Client: How does a binder grip a site where exposed hydrophobic side chains sit among charges and backbone groups that need polar partners? My target is a MoaD/ThiS family protein from Moraxella.

Target sequence: MPSTKTLEILYFASLAEQAGKDAETIRFDGDTLTELYQYLHNQYGFNLATNKLAVAINHEITHWQSTIHDGDTVAFVPPCGRRLNQWQIYIKAHPPLH

Starting minibinder: SKEERRMRTALVALLLQILMENAEILSEKELKEKAVEILSEMFKSFSREEIKKIVDKEVERYKEIAQ

Computed backbone of the complex, before any changes:
């Protein structure tokens, strides 16, 4: 049986606009970044293919062949974004523990 | 913590945007300096030294992925 994962997804630039949110927590059964992006692409009607996007998991730049694991934070990063300051606002509202 | 992971992931994602915009234009030294400057201003809870370590490591990772 597939292992259901709880993931945090961070959206940047046009992906954030299309999703209508900067971040969300989802449950997802697939194992790869490509499967995850296809699922989200179908849900939100993203118009960017994976060859236009870079990806990071947790705190590392990675590649599309990476697997995902329960508890991961995944970022999908399109080129050039006019919404860099949106994350500054979000980070102020959700400070890390000291 | 979950908030710390989110913040570190957002930092790396924004670094990735900086790299995608500038890697064809700037030398590696200039790219690292620009990235540290921008990210230090955005993520004030991180020390400049921490950000420099992250930038150094992730620039190397970006070069490996681009091969």

Consultant: It has to cover the greasy surface without stranding the polar groups. All structures and binding effects here are computed from a modelled interface, not measured. I call the best design so far the template, and residues are the binder's unless marked as the target's.

Client: Does the Leu16Met, Lys57Arg variant bind more tightly than the template?

Consultant: No, predicted binding is weaker. In helix 1, Met16 keeps leucine's contacts and adds target Val55 and Ala56. In helix 3, position 57 trades a salt bridge with target Glu60 for a backbone hydrogen bond to target His59. That trade may be costly, but neither substitution is isolated.

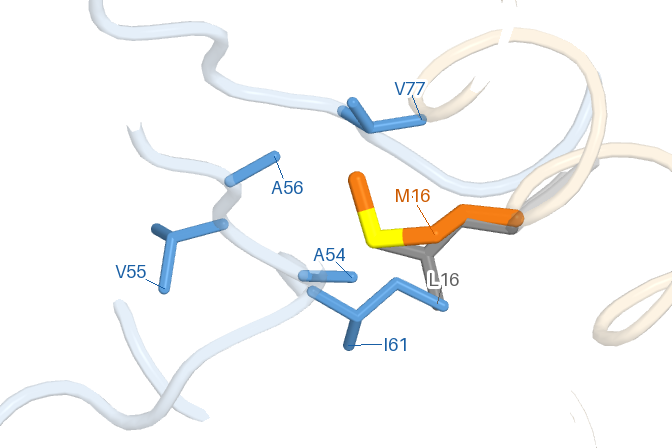
Leu16Met beside target Ala54, Val55, Ala56, Ile61 and Val77, with the old side chain gray, the new orange and target residues blue. These views use one predicted model apiece and draw its polar contacts as dashes; a bond that most other predictions lack is treated as absent in the text.

Client: Do Glu4Arg, Met7Glu, Gln17Asn and Ile65Val together do anything to binding?

Consultant: Yes, they are predicted to weaken it. Met7 lies against target Ile91, Pro95 and Pro96, a nonpolar patch that charged glutamate abandons, perhaps explaining the loss. Asn17 exchanges target Val77 for Trp87, Val65 loses target Ile61, and Arg4 finds no lasting partner.

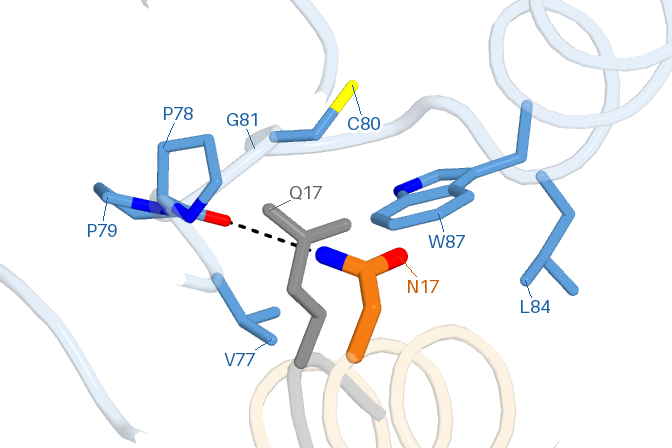
Gln17Asn near target Val77, Pro78 and Trp87.

Client: My budget covers only improvements. Does Glu3Leu, Leu19Phe, Phe43Leu, Ile65Arg qualify?

Consultant: It doesn't; predicted binding falls. Leu43 adds target Trp87 and Arg65 hydrogen-bonds to target Thr62's backbone, while positions 3 and 19 remain peripheral. Thr9 loses its hydrogen bonds to target Asn58, but no single cause stands out.

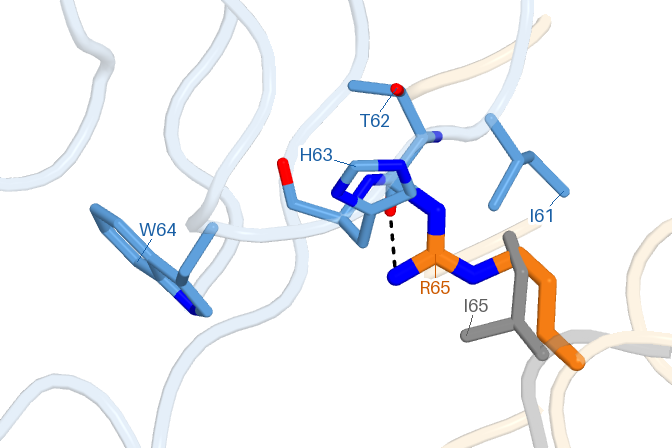
Ile65Arg near target Ile61, Thr62 and His63.

Client: Is Met7Phe a tighter binder?

Consultant: No, it is predicted to be far weaker, and the complex cannot be placed reliably. Flexible methionine may fit between target Ile91 and the neighbouring prolines where a rigid ring cannot.

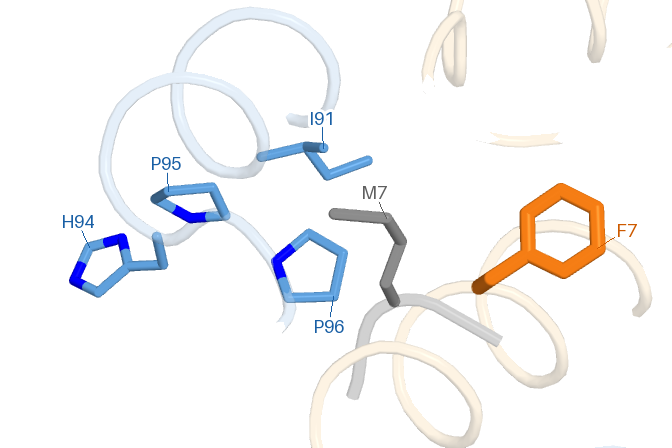
Met7Phe laid onto the template's pose, near target Ile91, Pro95 and Pro96.

Client: Does Asn22Leu have any effect?

Consultant: Yes, it weakens modelled binding. Neither side chain, on helix 1, holds a contact with the target. Arg6 loses target Tyr90, but the contacts don't show why.

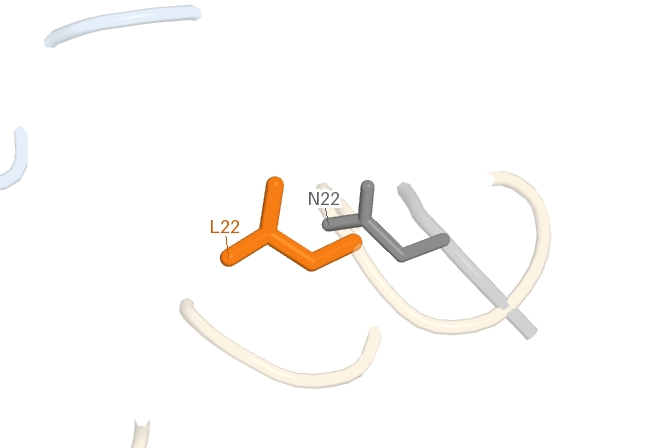
Asn22Leu, with no target residue close enough to draw.

Client: Does Glu58Trp earn a place in the budget?

Consultant: No, expected binding drops. Glu58, on helix 3, hydrogen-bonds to target Ile61's backbone. Tryptophan leans on target Glu60 and Ile61 without that bond, suggesting that bulk is a poor exchange for a polar partner here.

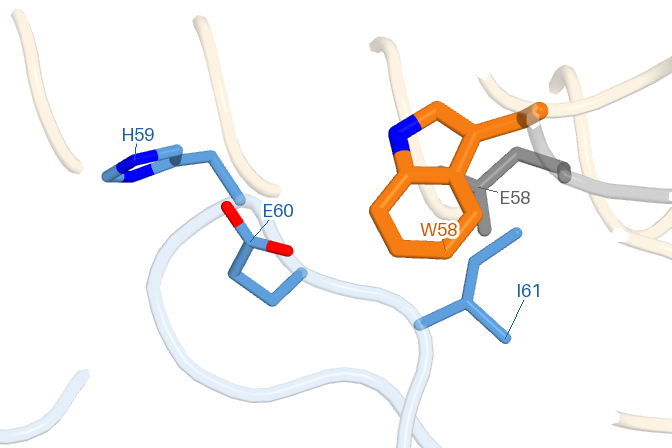
Glu58Trp beside target His59, Glu60 and Ile61.

Client: Does Ile65Ala outbind the template?

Consultant: No, predicted binding is essentially unchanged, so the template stays. Alanine only grazes target Ile61 and Thr62, which isoleucine rests against, so that packing seems dispensable.

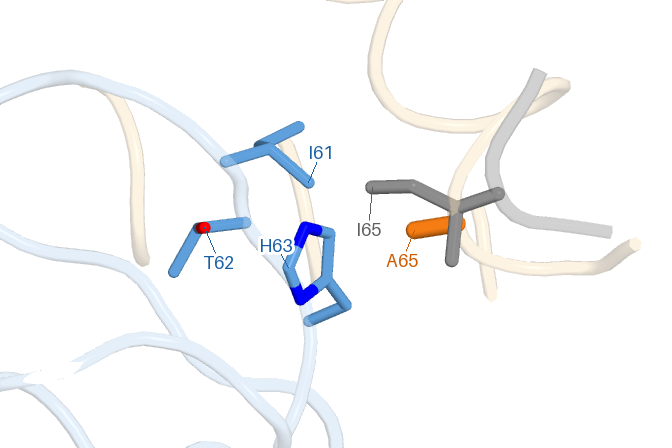
Ile65Ala near target Ile61, Thr62 and His63.

Client: Do Arg6Ile and Arg61Tyr alter binding?

Consultant: Yes, the prediction is weaker. Arg6 loses its salt bridge to target Glu8 and hydrogen bond to target Tyr90, and Arg61 its bridge to target Glu60. Both replacements merely pack, plausibly too little for acidic partners.

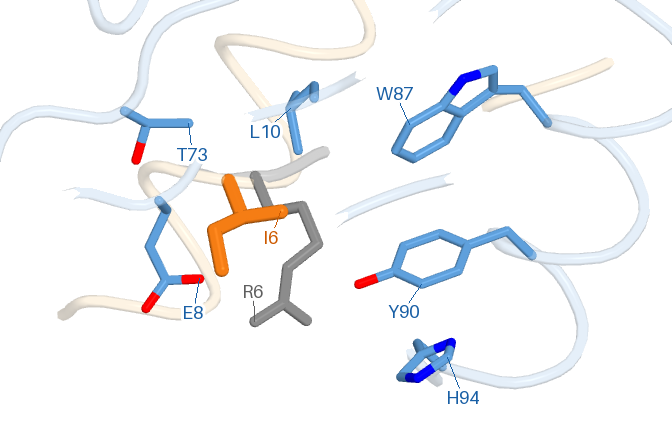
Arg6Ile near target Glu8, Leu10 and Tyr90.

Client: Would Arg6Asn qualify for funding?

Consultant: No, computed binding declines. Short, neutral asparagine hardly reaches target Glu8 and loses target Tyr90. Lys2 picks up the salt bridge, apparently without making up for arginine's reach and charge.

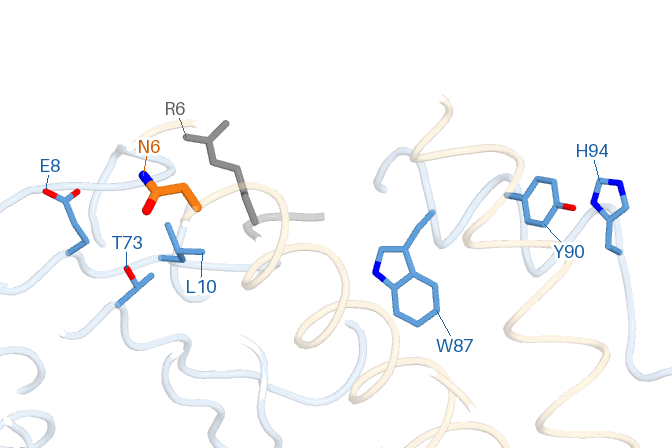
Arg6Asn near target Glu8, Leu10 and Tyr90.

Client: Does Thr9Ala, Met42His, Glu58Gln, Tyr62Trp bind more tightly?

Consultant: Yes, it is predicted to, and it becomes the template. Ala9 gives up threonine's contacts, including target Asn58, and bonds through its backbone to target His59. Nearby, Ala10 gains target Tyr90 and Ala13 gains target Val77 and Trp87, as though helix 1 settles differently. Gln58 keeps its bond to target Ile61 and adds one to target Glu60, which glutamate would tend to repel. His42 and Trp62 only brush the target. The credit belongs to the set.

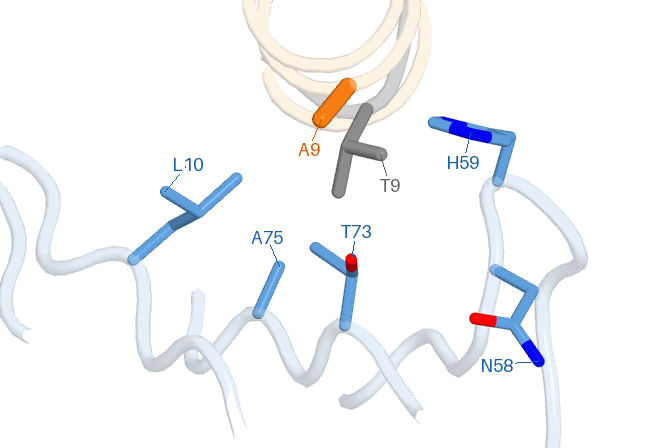
Thr9Ala near target Leu10, Asn58 and His59.

Client: Does Gln17Ala matter at all?

Consultant: Yes, it weakens predicted binding. In this template, Gln17 packs against target Val77 and Trp87 and hydrogen-bonds to target Trp87 and the Pro78 backbone. Alanine keeps only the tryptophan packing, so the missing amide probably matters.

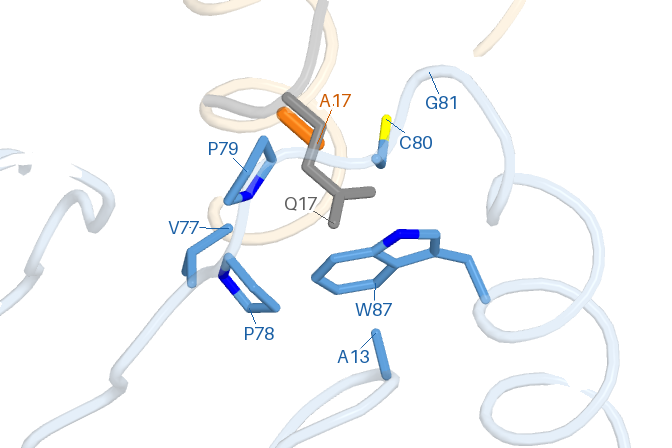
Gln17Ala near target Val77, Pro78 and Trp87.

Client: Is Lys34Tyr with Ile65Leu worth paying for?

Consultant: No, modelled binding goes down. Tyr34, on helix 2, just grazes target Leu84, and Leu65 keeps isoleucine's partners. Ala10 loses target Tyr90, but the contacts offer no clear explanation.

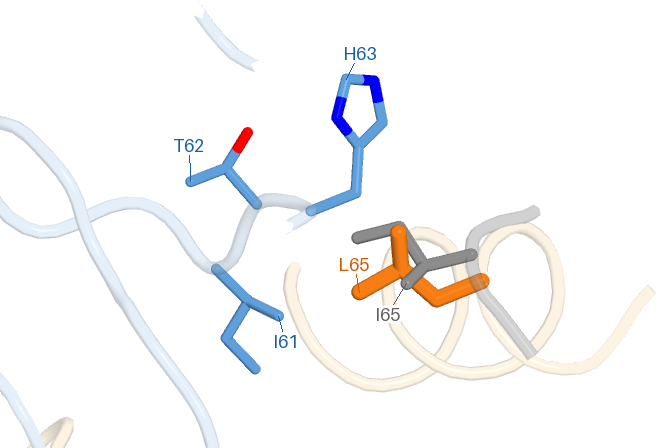
Ile65Leu near target Ile61, Thr62 and His63.

Client: Does Ala9Val, Gln17Val, Glu21Lys, Arg61Glu tighten binding?

Consultant: No, it is predicted to be much weaker, with no trustworthy arrangement to inspect. Valine lacks Gln17's amide, and Glu61 would put a negative charge by target Glu60. Either could hurt, though the other substitutions can't be cleared.

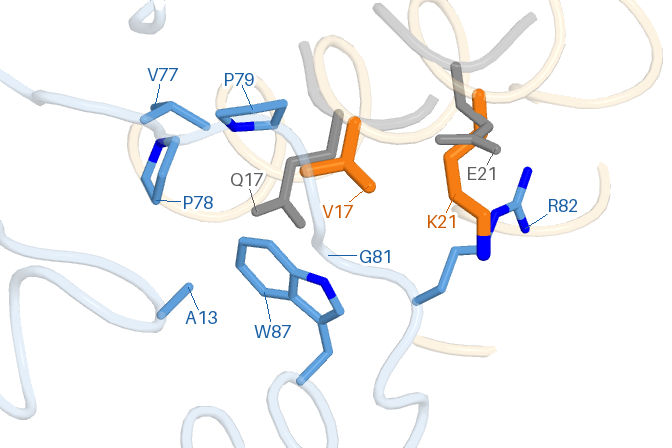
Gln17Val and Glu21Lys laid onto the template's pose, near target Val77, Pro78, Arg82 and Trp87.

Client: Does Leu16Met alone do anything?

Consultant: Yes, it strengthens predicted binding and is carried forward. Methionine keeps target Ala54, Ile61 and Val77 and extends to target Val55 and Ala56, so its longer, unbranched chain seems to fill this hydrophobic patch better. It makes the same contacts in the earlier pairing with Lys57Arg, so that loss presumably reflects the partner substitution or the older template.

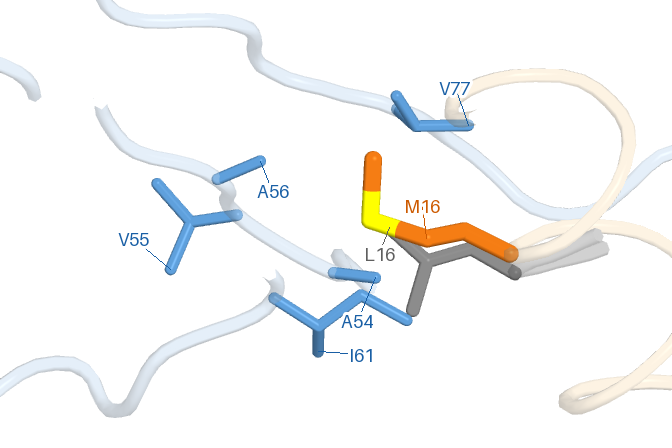
Leu16Met beside target Ala54, Val55, Ala56, Ile61 and Val77.

Client: Does Glu3Pro, Arg6Gly, Met16Leu, Glu21Leu make the budget?

Consultant: It doesn't; predicted binding falls sharply. Leu16 surrenders target Val55 and Ala56. Gly6 makes a backbone bond to target Tyr90, while Pro3 and Leu21 offer little contact. Proline and glycine may also destabilize helix 1.

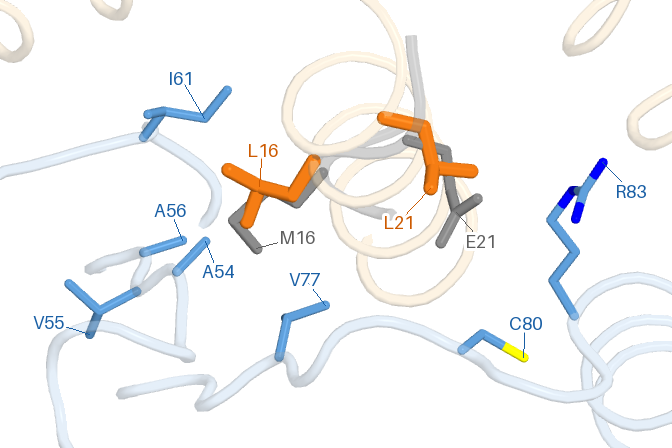
Met16Leu and Glu21Leu near target Val55, Ala56, Cys80 and Arg83.

Client: Is Ser1Tyr, Arg8Lys, Gln17Glu, Arg61Gln tighter than the template?

Consultant: No, it is predicted to be far weaker. Glu17 keeps target Trp87 but loses target Val77, Cys80 and the Pro78 bond; a carboxylate cannot donate hydrogen to a backbone carbonyl. Gln61 loses the salt bridge to target Glu60. Both are suspects, since Lys8 still meets target His59 and Tyr1 stays free.

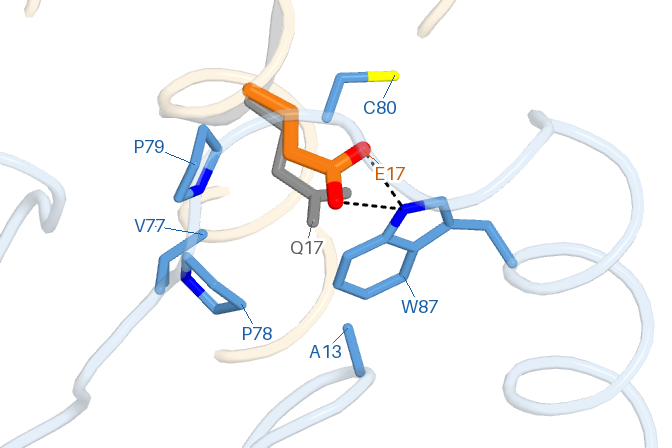
Gln17Glu near target Val77, Pro78, Cys80 and Trp87.

Client: Do Arg8Asp and Ser45Gln shift binding?

Consultant: Not really; the prediction is neutral, and the template stays. Position 8 still touches target His59 despite the reversed charge, and loop position 45 still touches target Pro96. Both appear tolerant.

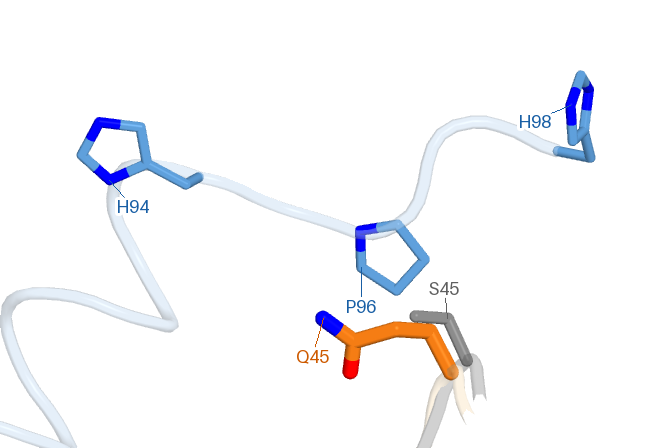
Ser45Gln near target His94, Pro96 and His98.

Client: Does Lys57Arg with Ile65Ala qualify as an improvement?

Consultant: It does; predicted binding rises, and both are kept. This time Arg57 retains the salt bridge to target Glu60. Ala65 touches only target His63, while Arg61 gains packing against target Ile61. The smaller residue may make room, but Ile65Ala alone is neutral on the starting template, so neither gets sole credit.

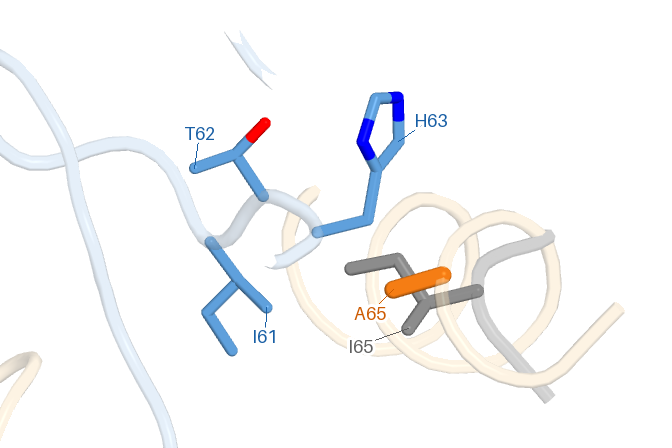
Ile65Ala near target Ile61, Thr62 and His63.

Client: Which design is best overall?

Consultant: That one, with a confidently modelled interface and far better predicted binding than the start. It carries Thr9Ala, Leu16Met, Met42His, Lys57Arg, Glu58Gln, Tyr62Trp and Ile65Ala.

Final sequence: SKEERRMRAALVALLMQILMENAEILSEKELKEKAVEILSEHFKSFSREEIKKIVDRQVERWKEAAQ

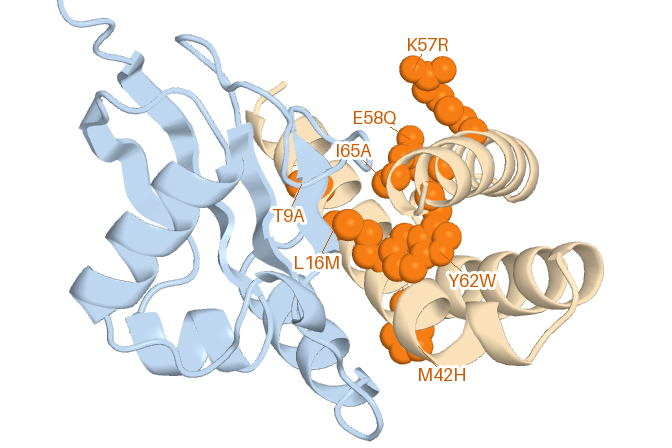
The final complex, with the target pale blue, the binder pale orange and side chains differing from the start as orange spheres.

Client: So what does this target want from a binder?

Consultant: On helix 1, the predictions favor Met16 across the target's hydrophobic patch from Ala54 to Val77, and Gln17 bonding to target Pro78 and Trp87. They also favor flexible Met7 by target Pro96 and long, polar Arg6 toward target Tyr90. On helix 3, they favor Arg57, Gln58 and Arg61 around target Glu60 and Ile61, though that evidence comes mostly from combined substitutions. Alanine is accommodated at 9 and 65, and positions 8 and 45 look permissive. The predictions argue against aromatic bulk at 7 or 58, shortening Arg6, replacing Gln17 and removing positive charge near target Glu60.